# Interface changes in a nanobody against a PadR family regulator

The target is a PadR family transcriptional regulator from Geodermatophilaceae.

Target sequence: MSTTRLLLLGAVRIFQPVHGYLLRRELLSWQVDDWAHVKPGSIYSGLRTLTAHALLEEVPGDPVSYRLTPDGEVEYQRLIRIALRQPEPGDPSRLMAGLCFVATLPRAEVRESLRARDLVLEAMVSASESARRSVETSRLAPATTAELFAVTAHWITGERAWVADICARIDAGHYRFEGEEPGPDHPVDGIWPPAVLPSGKSLDPS

Starting nanobody, numbered sequentially: DVQLQASGGGSVQAGGSLRLSCVASQNTFNFYKLGWYRQVPGSQRERVALIIGERTDYAGSVEGRFTISRDNAKNSIYLQMNNLKPEDSAVYYCRAVGLDDYWGQGTQVTVSS

Predicted starting complex, target first:
Amino acid sequence: MSTTRLLLLGAVRIFQPVHGYLLRRELLSWQVDDWAHVKPGSIYSGLRTLTAHALLEEVPGDPVSYRLTPDGEVEYQRLIRIALRQPEPGDPSRLMAGLCFVATLPRAEVRESLRARDLVLEAMVSASESARRSVETSRLAPATTAELFAVTAHWITGERAWVADICARIDAGHYRFEGEEPGPDHPVDGIWPPAVLPSGKSLDPS
Amino acid sequence: DVQLQASGGGSVQAGGSLRLSCVASQNTFNFYKLGWYRQVPGSQRERVALIIGERTDYAGSVEGRFTISRDNAKNSIYLQMNNLKPEDSAVYYCRAVGLDDYWGQGTQVTVSS
């Protein structure tokens, strides 16, 4: 739910005021039903739930449009920071949702969030290795139980490599973030790359 | 079926102005991304100006010189192009994204030095 909540609030924030059916089309074009496990049928119920919680408001029309409330903006800002700072080993969906909107944060905050994330990942890999050794020495569980911790440590190590890579690209000036003068493109203003088909072709006609 | 009809291209001298128009066959309120793109033969189509929600966005090369706008009463979007330069010469395409992704047929802009 927090991944879906972030996706809905973030997408409304970019495209507001926006019809629910157009927001659904946009999110499905990002393939959120695949990598975020968001059921297509839950997008409309999610919008209604966020409206009932006063995080969105309806703008009158036929059909109605959605806009963030001030409380919705506060919740968006909380959720995107959680997505960037708090790892979920083996489940990249929350991080990927945060990356959809990462340019809406200032550069220094993105950089600090990724540094904080890496410190948590470092502790997690240490904990996984310790748990692996404990299972191996205790002999209280089947020997293959150690592989639960080994695969977890593998995922964490891969993610730490990516964190180092994206931090290098951020430091090299590959991207523009909130509060910065626009370069050729500024993704925070709602310009998203077109979805890529399995064949590698863009859905954007040319 | 949605149709976008682009017009207003032509030849002008450097420093001149043109206004491109794009008329949609249905209410532009049905679209959540509207914009102008341009393409020089042999290159990829590039973003020029967008309207997304309540915001506008411009390529750095045209910022301050071009203005995108919309007129929902006329189902139209516009690109006002001022202080034109030879490097602005291209085919300009309007785009509207709603349930589907629609493109206009293009209108040629040629800026001579």

All structures and effects on binding described here are computed predictions, not laboratory measurements.

(1) F29→S with I52→Y is predicted to make the binder stickier toward the target. In CDR2, I52 rests on target F15 and I191, whereas tyrosine covers target I14, F15, H186 and V188 and hydrogen-bonds to H186. In CDR1, S29 gives up a faint contact with target H19. The pose shifts, so that target D189 pairs with binder R47 and no longer lies near the like charge of binder D57. The tyrosine plausibly contributes most, though it is not tested alone. Both changes carry forward as the incumbent.

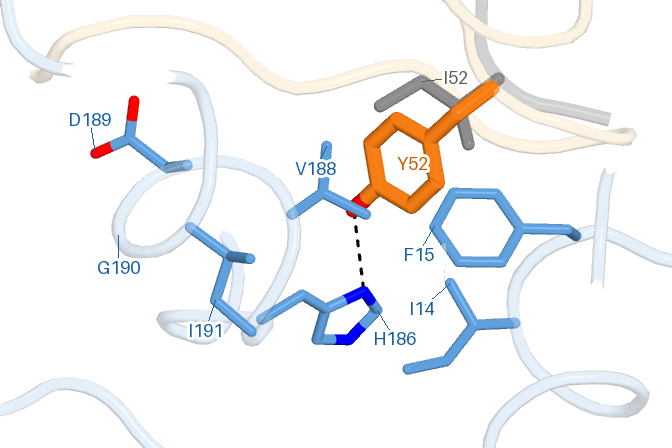
I52→Y, with the old side chain gray and the new one orange, beside target I14, F15, H186 and V188 in blue. The close-ups each come from a single predicted structure, whose polar contacts are dashed; only those that persist from model to model count as bonds in the text.

(2) The complex bearing N30→L and K33→L is predicted to be far looser than the incumbent's. Binder N30 only grazes target L22, but K33 lies against target F15 and V188 and forms a salt bridge with E26. Leucine cannot supply that charge, a likely cause, although no reliable pose emerges to show it.

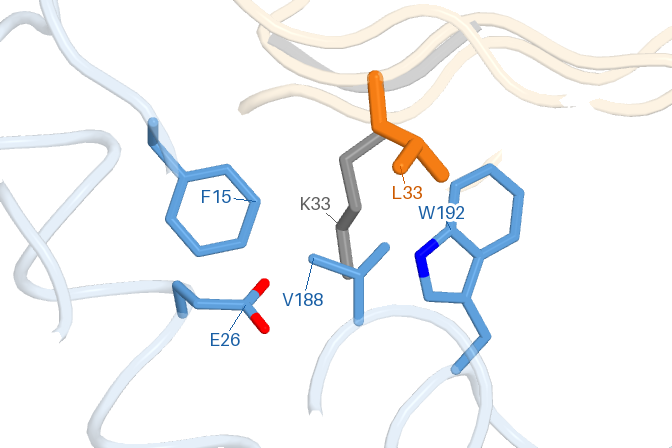
K33→L, laid onto the incumbent's pose, near target F15, E26 and V188.

(3) For N30→V with G98→Y, predicted binding moves sharply downward. Binder N30 has little contact to lose, while the backbone of G98, in CDR3, hydrogen-bonds to target R25. A bulky ring may crowd this spot or reshape the loop, but the variant cannot be placed with confidence.

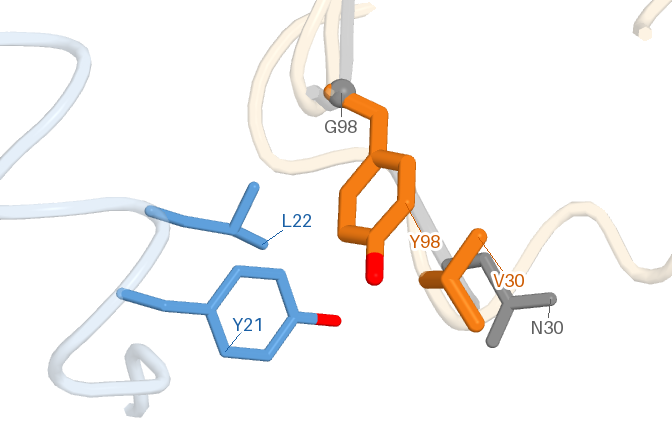
G98→Y and N30→V, overlaid on the incumbent's pose, with target Y21 and L22.

(4) Under K33→L and Y52→S, interaction with the target is expected to be strongly disfavoured. Leucine removes the charge facing target E26, and serine is probably too short to span the target's I14, F15, H186 and V188 patch. No dependable pose remains, and either loss could be responsible.

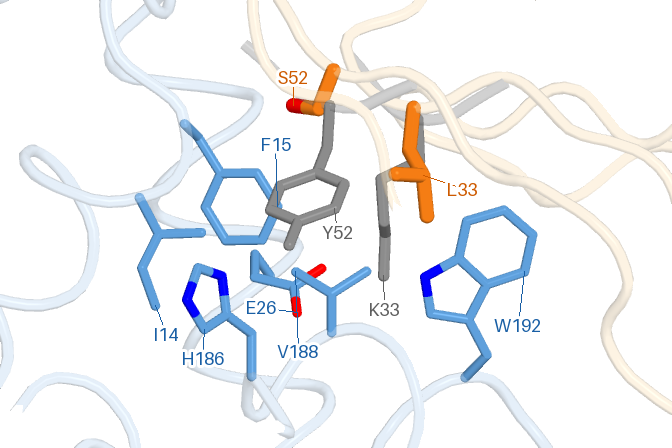
Y52→S and K33→L, laid onto the incumbent's pose, with target F15, E26, H186 and V188.

(5) Y52→N with D101→E renders the modelled binder much less sticky, and its placement becomes uncertain. Asparagine can hydrogen-bond but lacks the broad ring that covers target I14, F15 and V188. Binder D101 merely brushes target R25 and glutamate keeps its charge, so the lost tyrosine is the likelier cause.

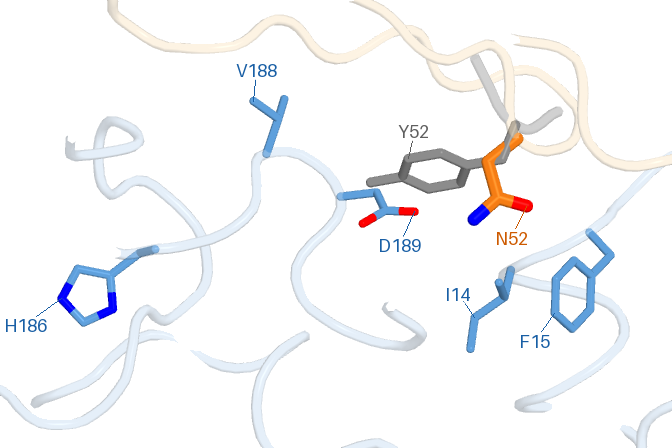
Y52→N beside target I14, F15, H186 and V188.

(6) With K33→P and Y52→F, the computed complex is far looser than the incumbent's. Phenylalanine keeps the ring but lacks the hydroxyl for bonding to target H186. Proline removes the charge paired with target E26 and constrains the backbone. With two changes and no trustworthy pose, the value of the hydroxyl stays unknown.

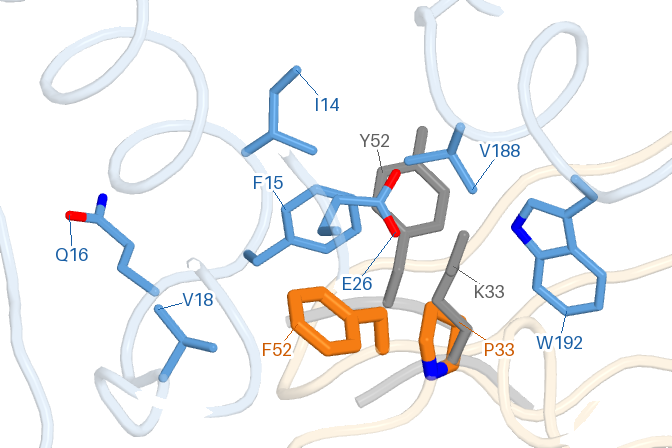
Y52→F and K33→P, superposed on the incumbent's pose, near target I14, F15, E26 and V188.

(7) For K33→T with Y52→W, the predicted direction of binding is steeply downward. Threonine cannot form the salt bridge to target E26, and tryptophan may be too large for the tyrosine's site by target F15 and H186. The pose is unresolved, so both explanations are inferences.

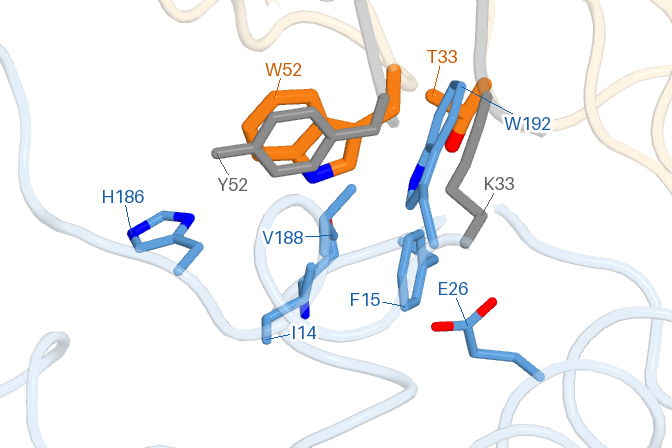
Y52→W and K33→T, laid onto the incumbent's pose, with target F15, E26, H186 and V188.

(8) Under L50→F and G53→D, binding is predicted to be heavily disfavoured. Binder L50 lightly touches target V188 and D189, and binder G53 skims target I14, F15 and Q16. Such slight contacts do not explain the result, and no clear pose forms. There may be too little room for larger side chains or an added charge.

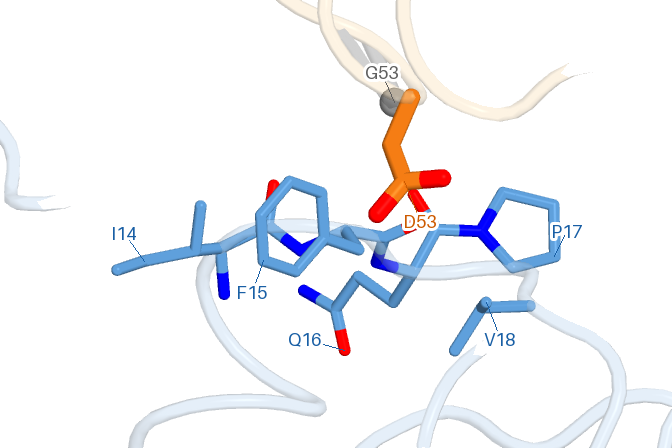
G53→D, overlaid on the incumbent's pose, beside target I14, F15, Q16 and P17.

(9) K33→R with E54→N is expected to leave the binder less sticky. Arginine keeps the contacts with target F15, V188 and E26 and adds a hydrogen bond to the V188 backbone, but it approaches the like charge of target R25. Binder E54 lies on target P17 and forms a salt bridge with R67, whereas asparagine only grazes target Q16 and P17. The lost bridge, the new repulsion or both may account for the decline.

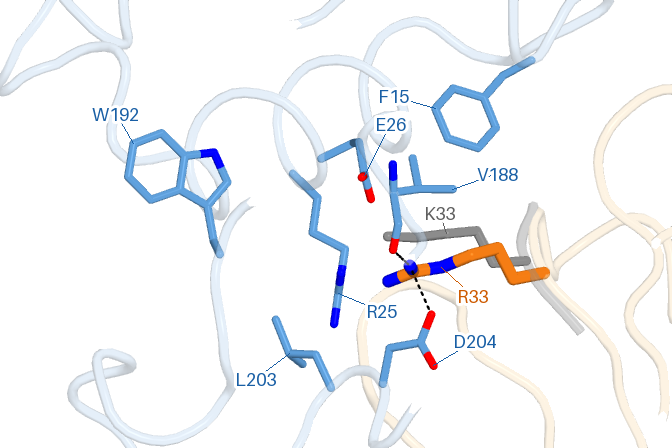
K33→R among target F15, R25, E26 and V188.

(10) The complex carrying Y52→K and E54→Y is modelled as much looser than the incumbent's, with no settled pose. Lysine brings a charge to the largely nonpolar patch of target I14, F15 and V188, and tyrosine cannot replace the charge pairing with target R67. Both changes plausibly weaken the hold of CDR2.

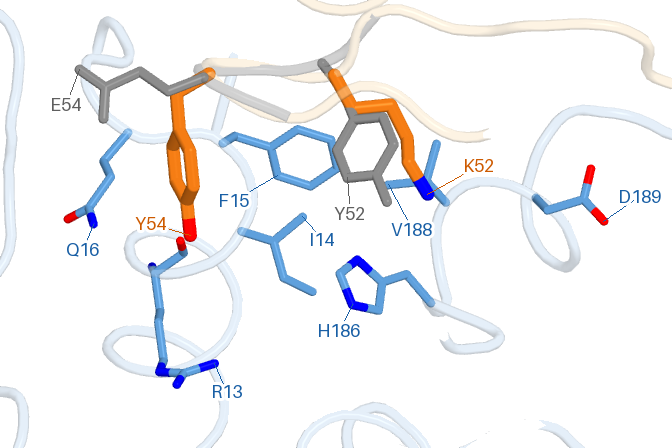
Y52→K and E54→Y, laid onto the incumbent's pose, near target I14, F15, Q16 and H186.

(11) For D57→N with D100→E, predicted binding moves upward. Binder D57 scarcely meets target G183 and P184, while asparagine hydrogen-bonds to the P184 backbone, probably because its amide can donate a hydrogen that aspartate lacks. Binder position 100 brushes target R25 with either side chain. Elsewhere, binder L50 settles against target V188, and binder E63 against target P182. The contacts point to N57 without isolating it, and both changes join the incumbent.

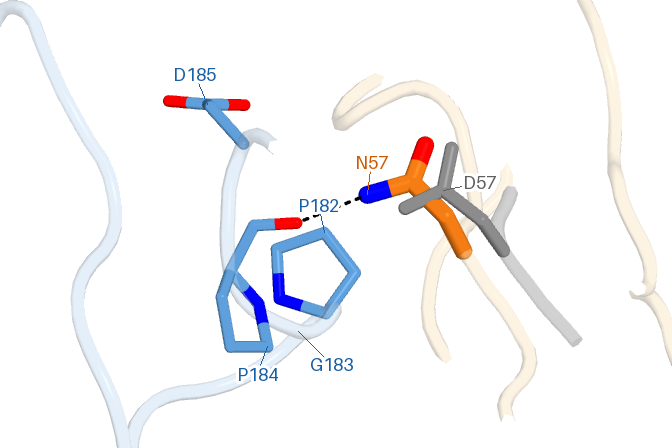
D57→N beside target P182, G183, P184 and D185.

(12) Under Y52→W and L99→F, the computed interaction is strongly disfavoured. In the incumbent, Y52 bonds to target H186, while L99 rests on target Y21 and bonds through its backbone to target R25. Tryptophan again may fit poorly, this time with binder K33 intact, but no reliable pose separates its effect from the phenylalanine's.

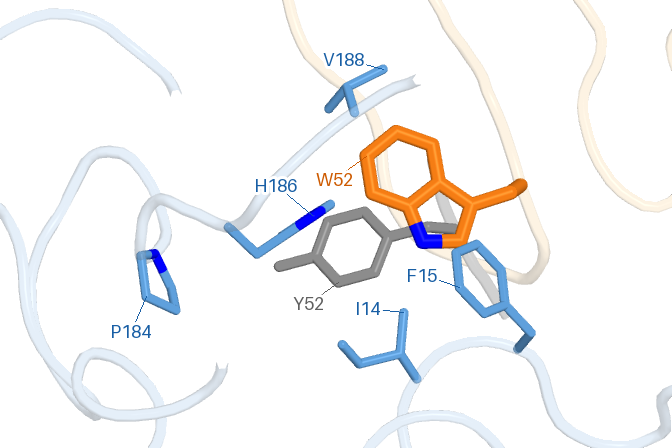
Y52→W with target I14, F15, H186 and V188.

(13) Y32→I with Y102→H is predicted to render the binder stickier. In CDR1, isoleucine gives up the tyrosine's hydrogen bonds to target R25 and E26, but it keeps the packing against F15, L22 and E26 and adds V18. A compact, branched side chain may suit this mostly nonpolar surface better. Binder position 102 has no lasting contact before or after. Binder R55 gains packing and a backbone hydrogen bond at target I14, while binder W103 leaves target P205. Both changes enter the incumbent, their separate shares unknown.

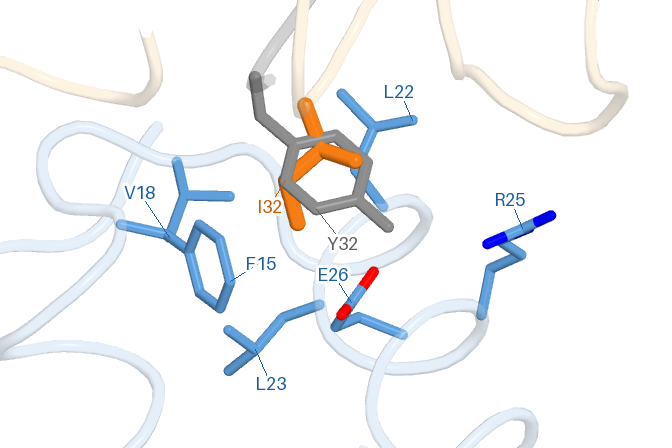
Y32→I among target F15, V18, L22, R25 and E26.

(14) The complex bearing F31→Y and L50→N is expected to be far looser than the incumbent's. Binder F31 grazes target L22, and binder L50 now only skims target V188 and D189. Added polarity may be costly near these nonpolar side chains, but the contacts offer no firm explanation and the variant's placement is uncertain.

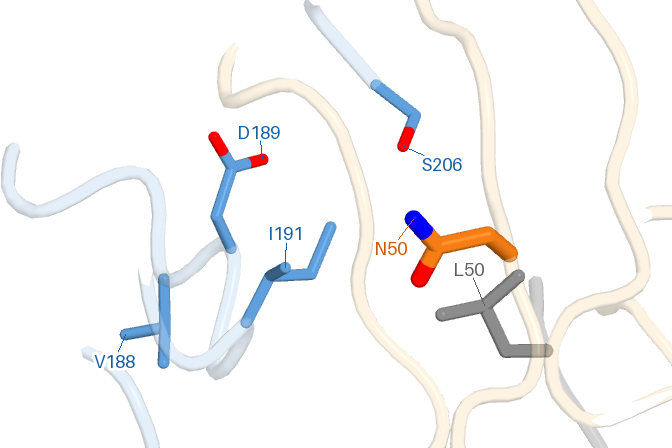
L50→N near target V188, D189 and I191.

(15) For F31→E with I32→W, predicted binding falls sharply, and no convincing pose remains. Tryptophan may overfill the site that binder I32 occupies among target F15, V18, L22 and E26. Glutamate also puts a charge where binder F31 lightly met target L22, so either change could contribute.

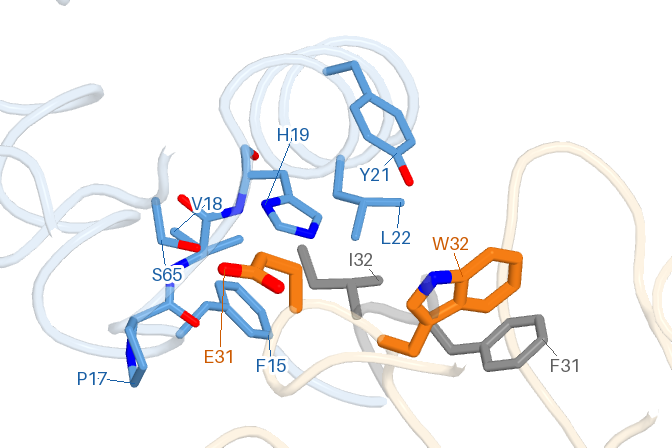
I32→W and F31→E, laid onto the incumbent's pose, with target F15, V18, H19 and L22.

(16) Under R55→K and L99→F, interaction with the target is predicted to be disfavoured. Despite the nearby positive charge of target R13, binder R55 hydrogen-bonds to the target backbone at R13 and I14 and lies against I14 and H186. Lysine keeps only faint contact with R13 and I14, probably because it lacks arginine's flat array of hydrogen-bond donors. Binder F99 gains a bond from its backbone to target R25 but loses the leucine's packing on target Y21. Neither change is kept.

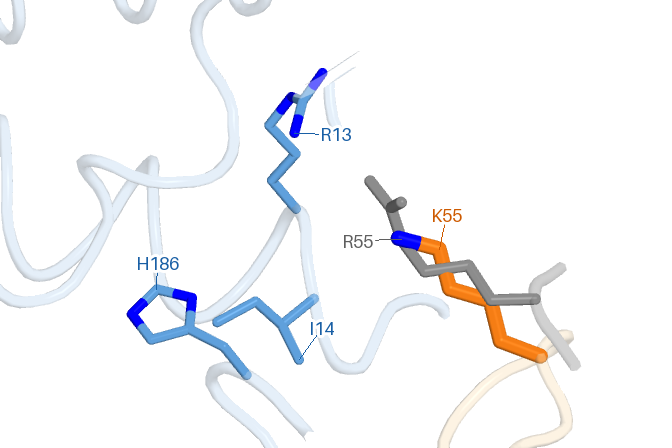
R55→K beside target R13, I14 and H186.

The best design overall is variant 13, which carries F29→S, Y32→I, I52→Y, D57→N, D100→E and Y102→H. It is predicted to bind far better than the starting nanobody, with moderate confidence in the modelled interface.

Final sequence: DVQLQASGGGSVQAGGSLRLSCVASQNTSNFIKLGWYRQVPGSQRERVALIYGERTNYAGSVEGRFTISRDNAKNSIYLQMNNLKPEDSAVYYCRAVGLEDHWGQGTQVTVSS

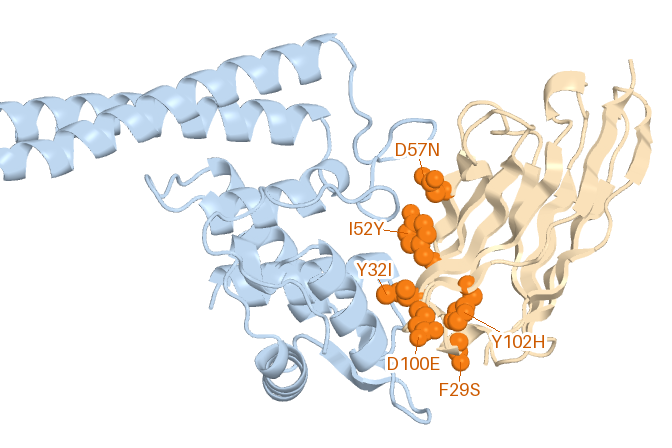
The whole final complex, with the target pale blue, the binder pale orange and the side chains that differ from the start as orange spheres.

Against this target, the predictions favour a binder that surrounds target F15 with three side chains. Binder position 32 suits a compact nonpolar residue reaching target V18 and L22. Position 33 suits lysine, paired with target E26, and position 52 suits tyrosine, which covers target I14 and V188 and bonds to H186.

Around that core, the favoured design pairs binder E54 with target R67 and binder R47 with target D189, and uses R55 to hold the target backbone at R13 and I14. In CDR3, it keeps G98 by target R25 and L99 on target Y21. Asparagine at binder position 57 may help, although its bond to target P184 is not among the final design's main contacts.

The predictions argue against removing the binder's charges at 33 and 54, replacing Y52, placing tryptophan at 32, or enlarging the glycines at 53 and 98. Lightly contacting positions such as 31 and 50 should not be assumed free to vary. Because every variant combines two changes, each of these preferences remains an inference.